User: The target is the energy transducer TonB from Runella zeae: MNSSFSKLFFLGLFVAYFGTIMRCLSQTEMVFLRVETPPQFVGGQDSLTVYLKNNLRYPTQAYQAKITGKVMVRFVVGSNGEISKSEIISGIGYGCDEEALRVVTLFPKWVPGRQSGKNVAVQQILPIEFALD

The starting antibody Fv, with its heavy chain (HC) and light chain (LC) each numbered sequentially, is: VH: DVQLQESGPSLVKPSQTLSLTCSVTGDSLSGEYSSWIRKFPGNRLEYMGYVFHTGSTNYNPSLKSRISITRDTSKNQYYLDLNSVTTEDTATYYCANGLFRYWGQGTLVTVSA VL: DIVLTQSPATLSVTPGNSVSLSCRASQSVRTNLHWYQQKSHESPRLLIKAATTRLSGIPSRFSGSGSGTDFTLSINSVETEDFGMYFCQQLSPPSYTFGGGTKLEIK

Here is the predicted structure of the unmutated complex.
């Protein structure tokens, strides 16, 4: 009799454990590094350039020290276009890194990348330029 | 998933320094704003400041240099020190990352004689 | 400093009806504005980032609109779980100011 009871009890525990694992897996989105169709700022590169010009603020300390250069920001464009997981890869300091990350974190939704006919999450690396004149 | 947990004393006497720790799991402090926010009785939220992964800081001007936010990347922790507290500093203190995307549960700190 | 004014301070609504919550900035914040929900004894929950972007896991009945100085959070067909405080926050340094909040309560 312990065999039948043990099997029923074990099966119940296995089902509960499996259900928990499936819930966790369904919350995780696979992120692609390269895709057939890359994600895009709405309106394309020209719109992105205008957006950055209008929203990027030159930090006072960088402006006074005449610091220029590119801050390299990594982020994920989700399958729904949401921007997440923003991170500085390479910075130039003087407050520029914070400002670049703030602007990227606050991006509107992008057009998602596509792979095999589906919207997918894609990692992006975007240079954010700080230039005088 | 990113998880944040505040820890520290729940009672601090006036004129002392309030010191809190935020422990972060599920992500690193690299490339991050490590922020502190507080909620006063009466439901008013106040941004306090952040420390960035480079060690640079941004503080709410309202805190007049009595605030210090520091970090220890090796422990994946960051810290709030608020000097010279008064009863007006009684609040629930939150840590938050991802430019306020992810929040800790909050810890109530009472400043009382 | 940028001041955010939320109105009304309290909004009473019968579940099933739709509501709009207002946030006005004293100067333009472009689209750099977050909306939060905070229920009793919970931490703030980010609903809408950057004025219009609803986060994953947030019900579609929530939407954000506006830019510049005038912003709206809309809740279509309010559910009983939606009652609580709602805050806006502007995302410009150095102050990253929060609004005073709107309490959404059952009528």
């Amino acid at each position: 009799m312990n065999s039948s009871f043990s099997k029923l009890f074990f099966l119940g525990l296995f089902v509960a454990y499996f259900g928990t694992i499936m819930r966790c897996l369904s919350q995780t989105e696979m992120v692609f590094l390269r895709v057939e169709t890359p994600p895009q700022f709405v309106g394309g590169q020209d719109s992105l350039t205008v957006y950055l010009k209008n929203n990027l603020r030159y930090p006072t300390q960088a402006y006074q020290a005449k610091i220029t250069g590119k801050v390299m920001v990594r982020f994920v464009v989700g399958s729904n276009g949401e921007i997440s997981k923003s991170e500085i890869i390479s910075g130039i300091g003087y407050g520029c890194d914070e400002e670049a990350l703030r602007v990227v974190t606050l991006f509107p939704k992008w057009v998602p990348g596509r792979q095999s006919g589906k919207n997918v999450a894609v990692q992006q690396i975007l240079p954010i330029e700080f230039a005088l004149d | 998933d990113v998880q944040l947990q505040e820890s520290g004393p729940s009672l601090v006497k006036p004129s002392q320094t309030l010191s809190l720790t935020c422990s972060v799991t599920g992500d690193s402090l690299s490339g991050e704003y490590s922020s502190w926010i507080r909620k006063f009785p009466g439901n008013r939220l106040e941004y306090m400041g952040y420390v960035f992964h480079t060690g640079s800081t941004n503080y709410n001007p309202s805190l007049k240099s009595r605030i210090s936010i520091t970090r220890d990347t090796s422990k994946n922790q960051y810290y709030l020190d608020l000097n010279s507290v008064t009863t007006e500093d009684t609040a629930t203190y939150y840590c938050a990352n991802g430019l306020f995307r992810y929040w800790g549960q909050g810890t109530l700190v009472t400043v009382s004689a | 400093d940028i001041v955010l004014t939320q109105s009304p301070a309290t909004l009473s609504v019968t579940p099933g009806n739709s509501v709009s919550l207002s946030c006005r900035a004293s100067q333009s914040v472009r689209t750099n504005l977050h909306w939060y929900q905070q229920k009793s004894h919970e931490s703030p929950r980010l609903l809408i980032k950057a004025a219009t972007t609803r986060l994953s896991g947030i019900p579609s009945r929530f939407s954000g609109s506006g830019s510049g100085t005038d912003f709206t959070l809309s809740i279509n067909s309010v559910e009983t779980e939606d009652f609580g405080m709602y805050f806006c926050q502007q995302l410009s340094p150095p102050s990253y100011t929060f609004g005073g909040g709107t309490k959404l309560e059952i009528k």

Expert: All structures and outcomes here come from computation, and none has been measured in an experiment.

User: What happens with HC Y50F together with LC T31V, L55F and S56D?

Expert: This mutant underperforms the starting design in silico by a wide margin and is dropped. No reliable binding arrangement is predicted, so only the old contacts are known. HC Y50 lay against target E98, LC T31 and L55 grazed target Y51 and E82, and LC S56 hydrogen-bonded to target N80 and E82. An aspartate beside E82 could be repelled, but any of the replacements may be responsible.

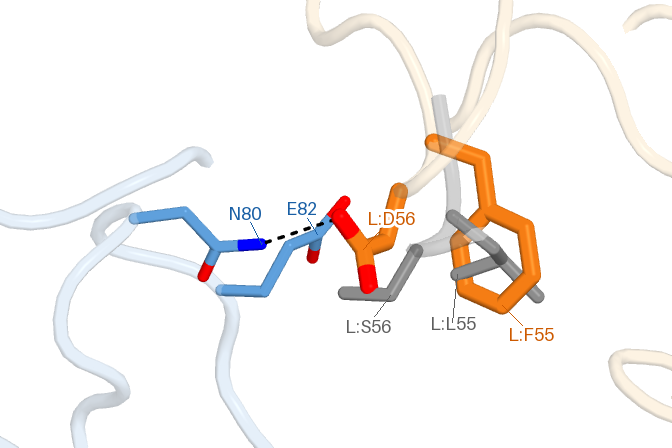
LC S56D and L55F near target N80 and E82, with old side chains in gray, new ones in orange and target residues in blue. Throughout, dashed lines are the polar contacts of just the one model drawn; the discussion ignores those that don't recur across predictions.

User: What about HC S30T, in CDR-H1?

Expert: It performs about the same in silico, so the starting design stays. The serine only brushed target E87, and threonine finds no lasting contact. Elsewhere, LC R30 settles against target N54 while LC S56 loses its hydrogen bond to target N80. An extra methyl group at this edge seems to matter little.

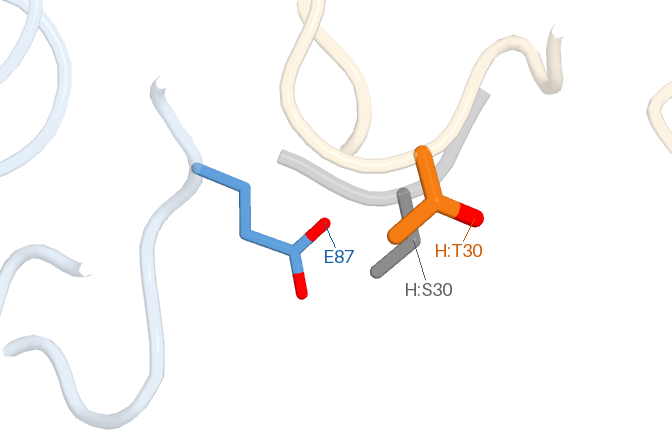
HC S30T with target E87.

User: And LC S92D, in CDR-L3?

Expert: The mutant outperforms the starting design in silico and becomes the best design so far. Serine made only glancing contact with target R57 and R102, whereas aspartate rests against R57 and forms a salt bridge with it. The likely benefit is a negative charge placed beside a positive patch.

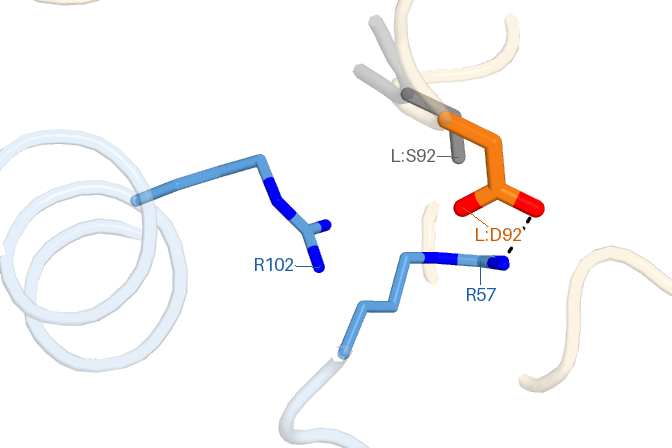
LC S92D with target R57 and R102.

User: How does LC R30H, in CDR-L1, compare?

Expert: In silico it is level with the best design so far, and it is not kept. Arginine hydrogen-bonded to the backbone of target N54 but brought its positive charge near target R57. Histidine keeps that bond, lies against N54 and N55, and avoids the like-charge pairing. The tie suggests that the repulsion costs little.

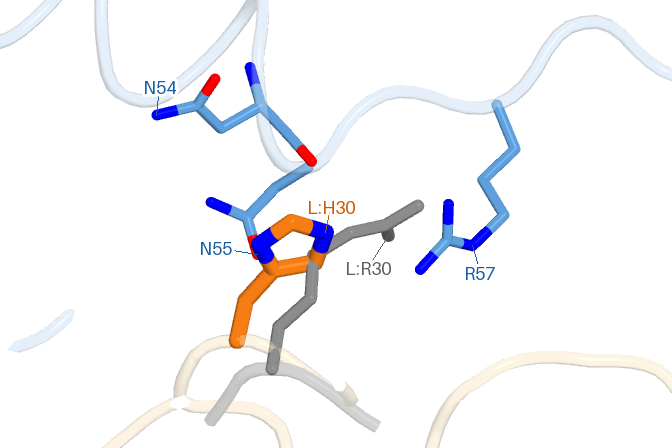
LC R30H with target N54, N55 and R57.

User: What does HC G98D do in CDR-H3?

Expert: It outperforms the best design so far in silico and is carried forward. The contacts do not really explain why: glycine skimmed target T105, and aspartate has no stable target partner. LC K49 regains a hydrogen bond to the backbone of target I83, so the effect may be indirect, perhaps through the shape of the loop.

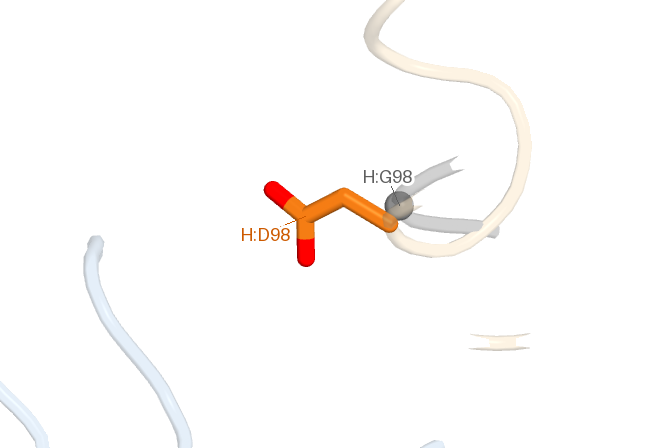
HC G98D, with no target residue near enough to be drawn.

User: Suppose LC R30S, H34L, K49W and D92E are combined?

Expert: That mutant heavily underperforms in silico and is set aside. Its position on the target cannot be predicted with confidence. Previously, LC R30 touched target N55, LC H34 grazed target L106, and LC D92 formed salt bridges with target R57 and R102. The framework residue LC K49 hydrogen-bonded to the backbone of target I83 and T105, which a bulky tryptophan is unlikely to reproduce. That is a plausible cause, though this mutant cannot single it out.

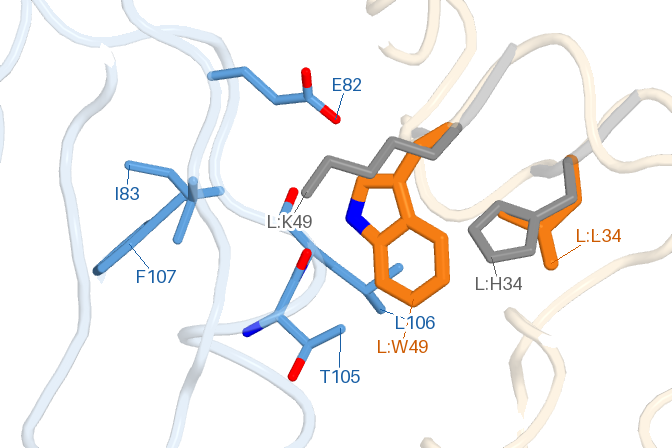
LC K49W and H34L laid onto the earlier design's pose, with target E82, I83, T105, L106 and F107.

User: What about LC P93A, in CDR-L3?

Expert: Alanine underperforms in silico, so proline stays. The proline ring sat against target R57 and R102, and the smaller side chain keeps no dependable contact. HC Y33 also loses its hold on R102, and LC K49 its bond to target I83, although HC Y50 gains contact with target E98. Proline probably supplies both a surface for the arginines and a stiffer loop.

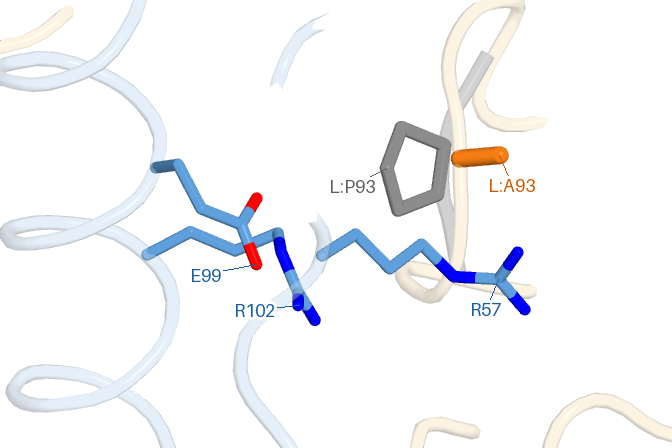
LC P93A with target R57, E99 and R102.

User: And HC Y50L with LC L55I?

Expert: The pair underperforms the best design so far by a large margin in silico and is discarded. HC Y50, in CDR-H2, lightly touched target E98, and leucine loses that contact. LC 55, in CDR-L2, grazes target E82 with either side chain. The antibody also shifts on the target. Such slight contacts hardly explain the drop; one or both residues may support the shape of the binding surface.

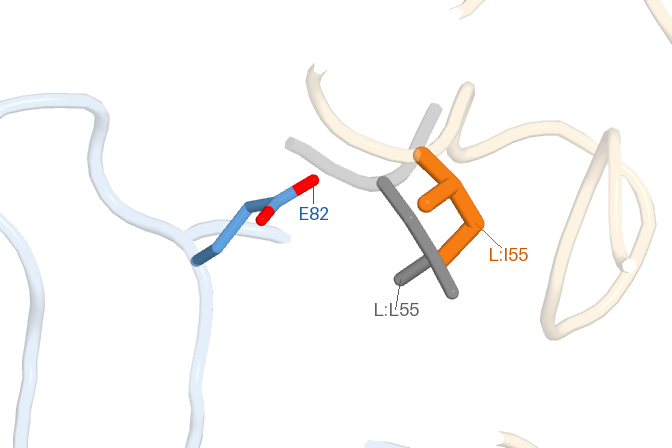
LC L55I with target E82.

User: How does HC F52L, in CDR-H2, fare?

Expert: It underperforms in silico, and phenylalanine is retained. The ring covered target D97, E98 and L101 along a helix, while leucine reaches only E98 and L101. Contacts also disappear between HC H53 and target I88, and between HC L99 and target R102. New contacts from LC R30 and K49 apparently do not compensate, suggesting that a broad, flat side chain suits this spot.

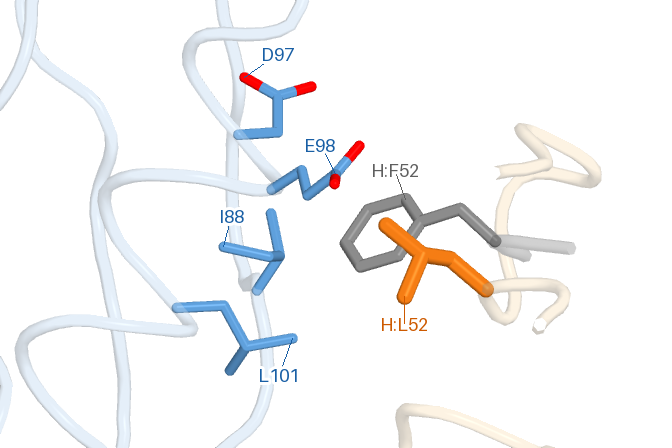
HC F52L with target I88, D97, E98 and L101.

User: What happens with HC Y33F and LC N32H, in CDR-H1 and CDR-L1?

Expert: Together they outperform the best design so far in silico, and both are kept. HC F33 gives up the tyrosine's hydrogen bonds to the backbone of target E98 and R102, but its ring lies against E98, L101 and R102. LC N32 simply touched target L106; histidine keeps that contact, leans on target N55, and hydrogen-bonds to N55 and R102. Its longer polar side chain could explain the gain, but neither replacement is tested alone.

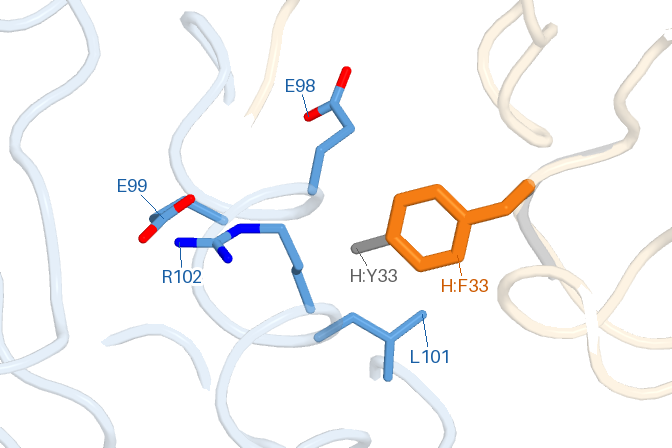
HC Y33F with target E98, E99, L101 and R102.

User: What about HC E32G with LC L55M?

Expert: The result is essentially unchanged in silico, and the pair is not adopted. HC E32, in CDR-H1, rested on target L101, which glycine only skims. Methionine at LC 55 brushes target E82 much as leucine did. Neither contact appears to carry much weight, unless opposing effects cancel.

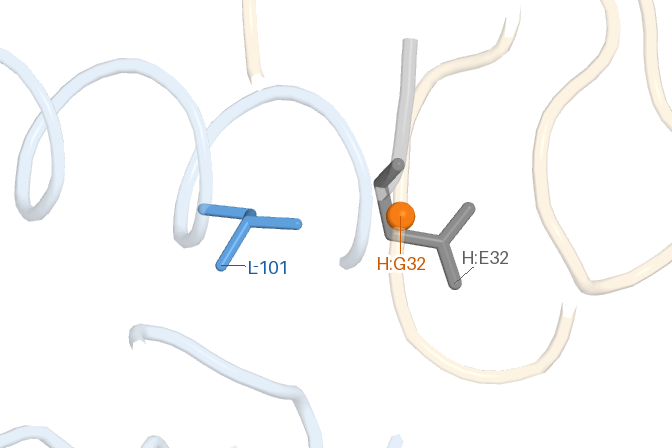
HC E32G with target L101.

User: And LC L91S, in CDR-L3?

Expert: This mutant underperforms sharply in silico, so leucine remains. The hydrogen bond from this residue's backbone to target R102 survives, but the side-chain contact with target L106 is gone. HC L99 and LC A50 lose L106 too, which points to a shared hydrophobic cluster that small, polar serine cannot sustain. A new salt bridge between HC D27 and target K85 does not rescue it.

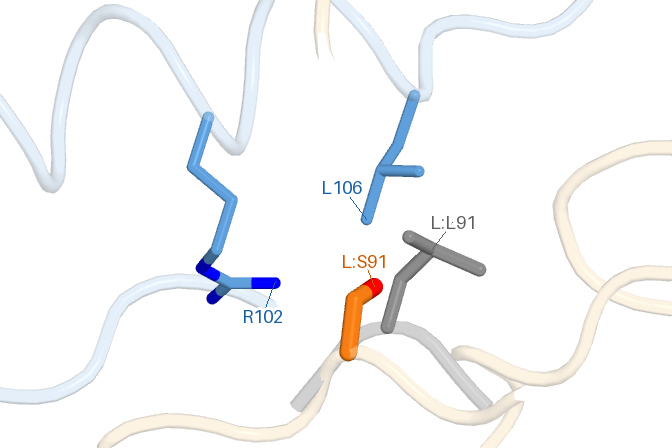
LC L91S with target R102 and L106.

User: What does HC E32G do by itself?

Expert: It matches the best design so far in silico, which stays as it is. Again the contact with target L101 fades to a light touch, and LC R30 no longer sits close to the like charge of target R102. The glutamate side chain looks dispensable, perhaps because HC F33 and F52 already cover L101.

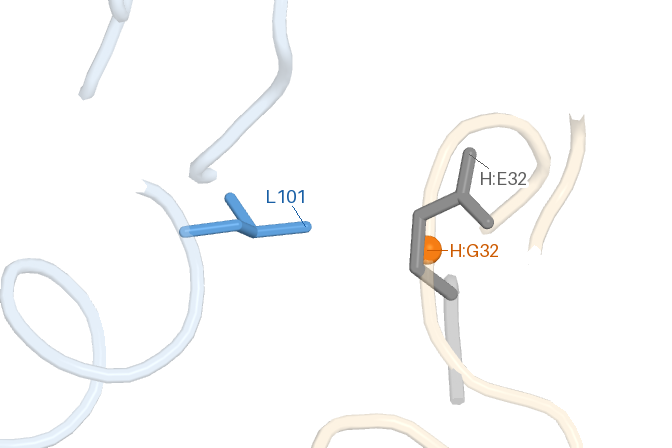
HC E32G with target L101.

User: How about HC S56Y with LC H32I, L91F and P93W?

Expert: In silico the combination severely underperforms and is rejected. The prediction yields no trustworthy placement. HC S56 had hydrogen-bonded to target E98, LC H32 to target N55 and R102, and LC L91 and P93 had lain against target L106 and R102, respectively. Isoleucine cannot make histidine's hydrogen bonds, and the larger aromatic rings may crowd the helix, but their effects cannot be separated.

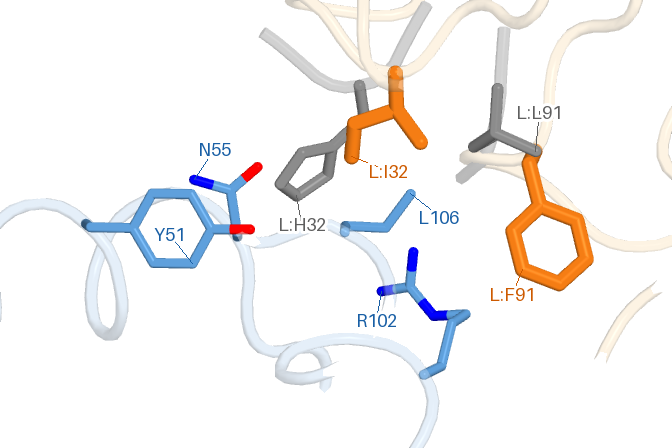
LC H32I and L91F with target Y51, N55, R102 and L106.

User: What comes of HC G31R and E32G with LC T53V and L55M?

Expert: This mutant outperforms the best design so far in silico, and all its replacements are carried forward. In CDR-H1, arginine reaches target E87, where glycine had no lasting contact. In CDR-L2, valine extends threonine's contact with target K109 to E82 and P108. HC G32 and LC M55 only graze target L101 and E82. Elsewhere, LC K49 gains a salt bridge with E82, and HC R101 a hydrogen bond to the backbone of target I83. Since E32G and L55M together made no difference earlier, the gain probably involves G31R, T53V or both.

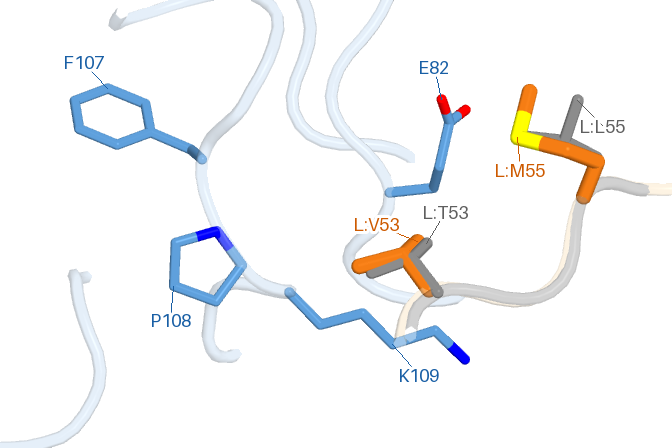
LC T53V and L55M with target E82, F107, P108 and K109.

User: What about LC R30N?

Expert: It neither outperforms nor underperforms appreciably in silico, so arginine stays. Asparagine preserves the hydrogen bond to the backbone of target N54, adds one to target N55, and removes the positive charge near target R57. As with histidine, the position seems content with different polar side chains that can reach N54.

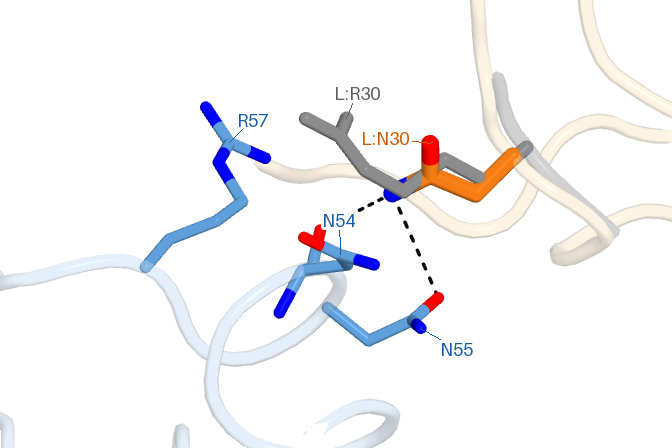
LC R30N with target N54, N55 and R57.

User: And HC L99G, in CDR-H3?

Expert: The mutant greatly underperforms in silico and is not kept. Leucine nestled against target R102, T105 and L106, and glycine has no side chain to fill that space. LC K49 also loses its salt bridge with target E82 and its bond to the I83 backbone. Losing hydrophobic bulk, and perhaps loosening the loop, seems to unsettle the neighboring contacts as well.

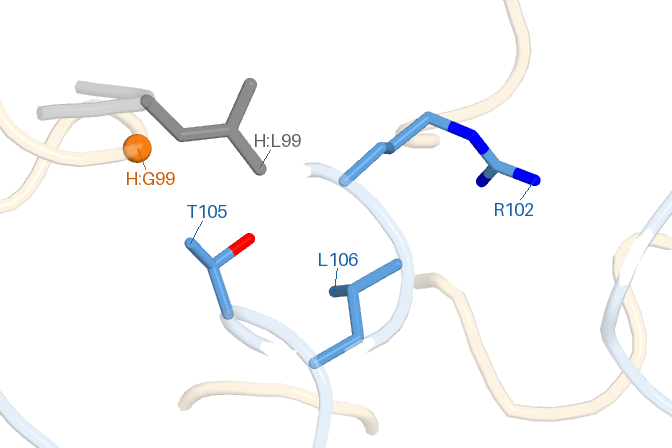
HC L99G with target R102, T105 and L106.

User: Which design is best overall?

Expert: The one carrying HC G31R, E32G, Y33F and G98D with LC N32H, T53V, L55M and S92D. It far outperforms the starting design in silico, and its interface is predicted with confidence.

Its sequence is: VH: DVQLQESGPSLVKPSQTLSLTCSVTGDSLSRGFSSWIRKFPGNRLEYMGYVFHTGSTNYNPSLKSRISITRDTSKNQYYLDLNSVTTEDTATYYCANDLFRYWGQGTLVTVSA VL: DIVLTQSPATLSVTPGNSVSLSCRASQSVRTHLHWYQQKSHESPRLLIKAATVRMSGIPSRFSGSGSGTDFTLSINSVETEDFGMYFCQQLDPPSYTFGGGTKLEIK

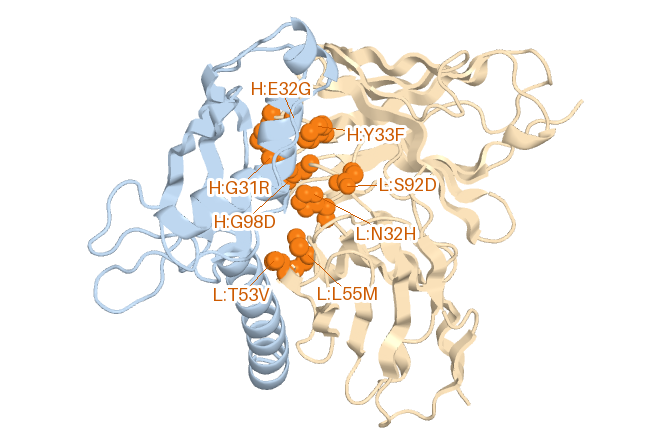
The whole final complex, with the target in pale blue, the binder in pale orange and side chains that differ from the start as orange spheres.

User: What does this target want from a binder?

Expert: The predictions favor close coverage of the target helix running from D97 to L106. That means leucines at HC 99 and LC 91 around L106, aromatic rings at HC 33 and 52 over E98 and L101, and proline at LC 93 against R102.

Around that core, they favor complementary polar groups. Aspartate at LC 92 pairs with target R57 or R102, and only with R102 in the final model. LC K49 and HC R101 meet target E82 and the I83 backbone, while HC S56 hydrogen-bonds to target E98. LC H32, LC V53 and HC R31 fit their surroundings, though each arrived with other replacements, and HC D98 helps for unclear reasons. HC 30, HC 32 and LC 30 tolerate the substitutions tried.

The clearest thing to avoid is shrinking HC L99, HC F52, LC L91 or LC P93. Combinations that replace HC Y50 or put bulky aromatics at several contact sites also fare badly in the predictions, although the individual causes remain unresolved.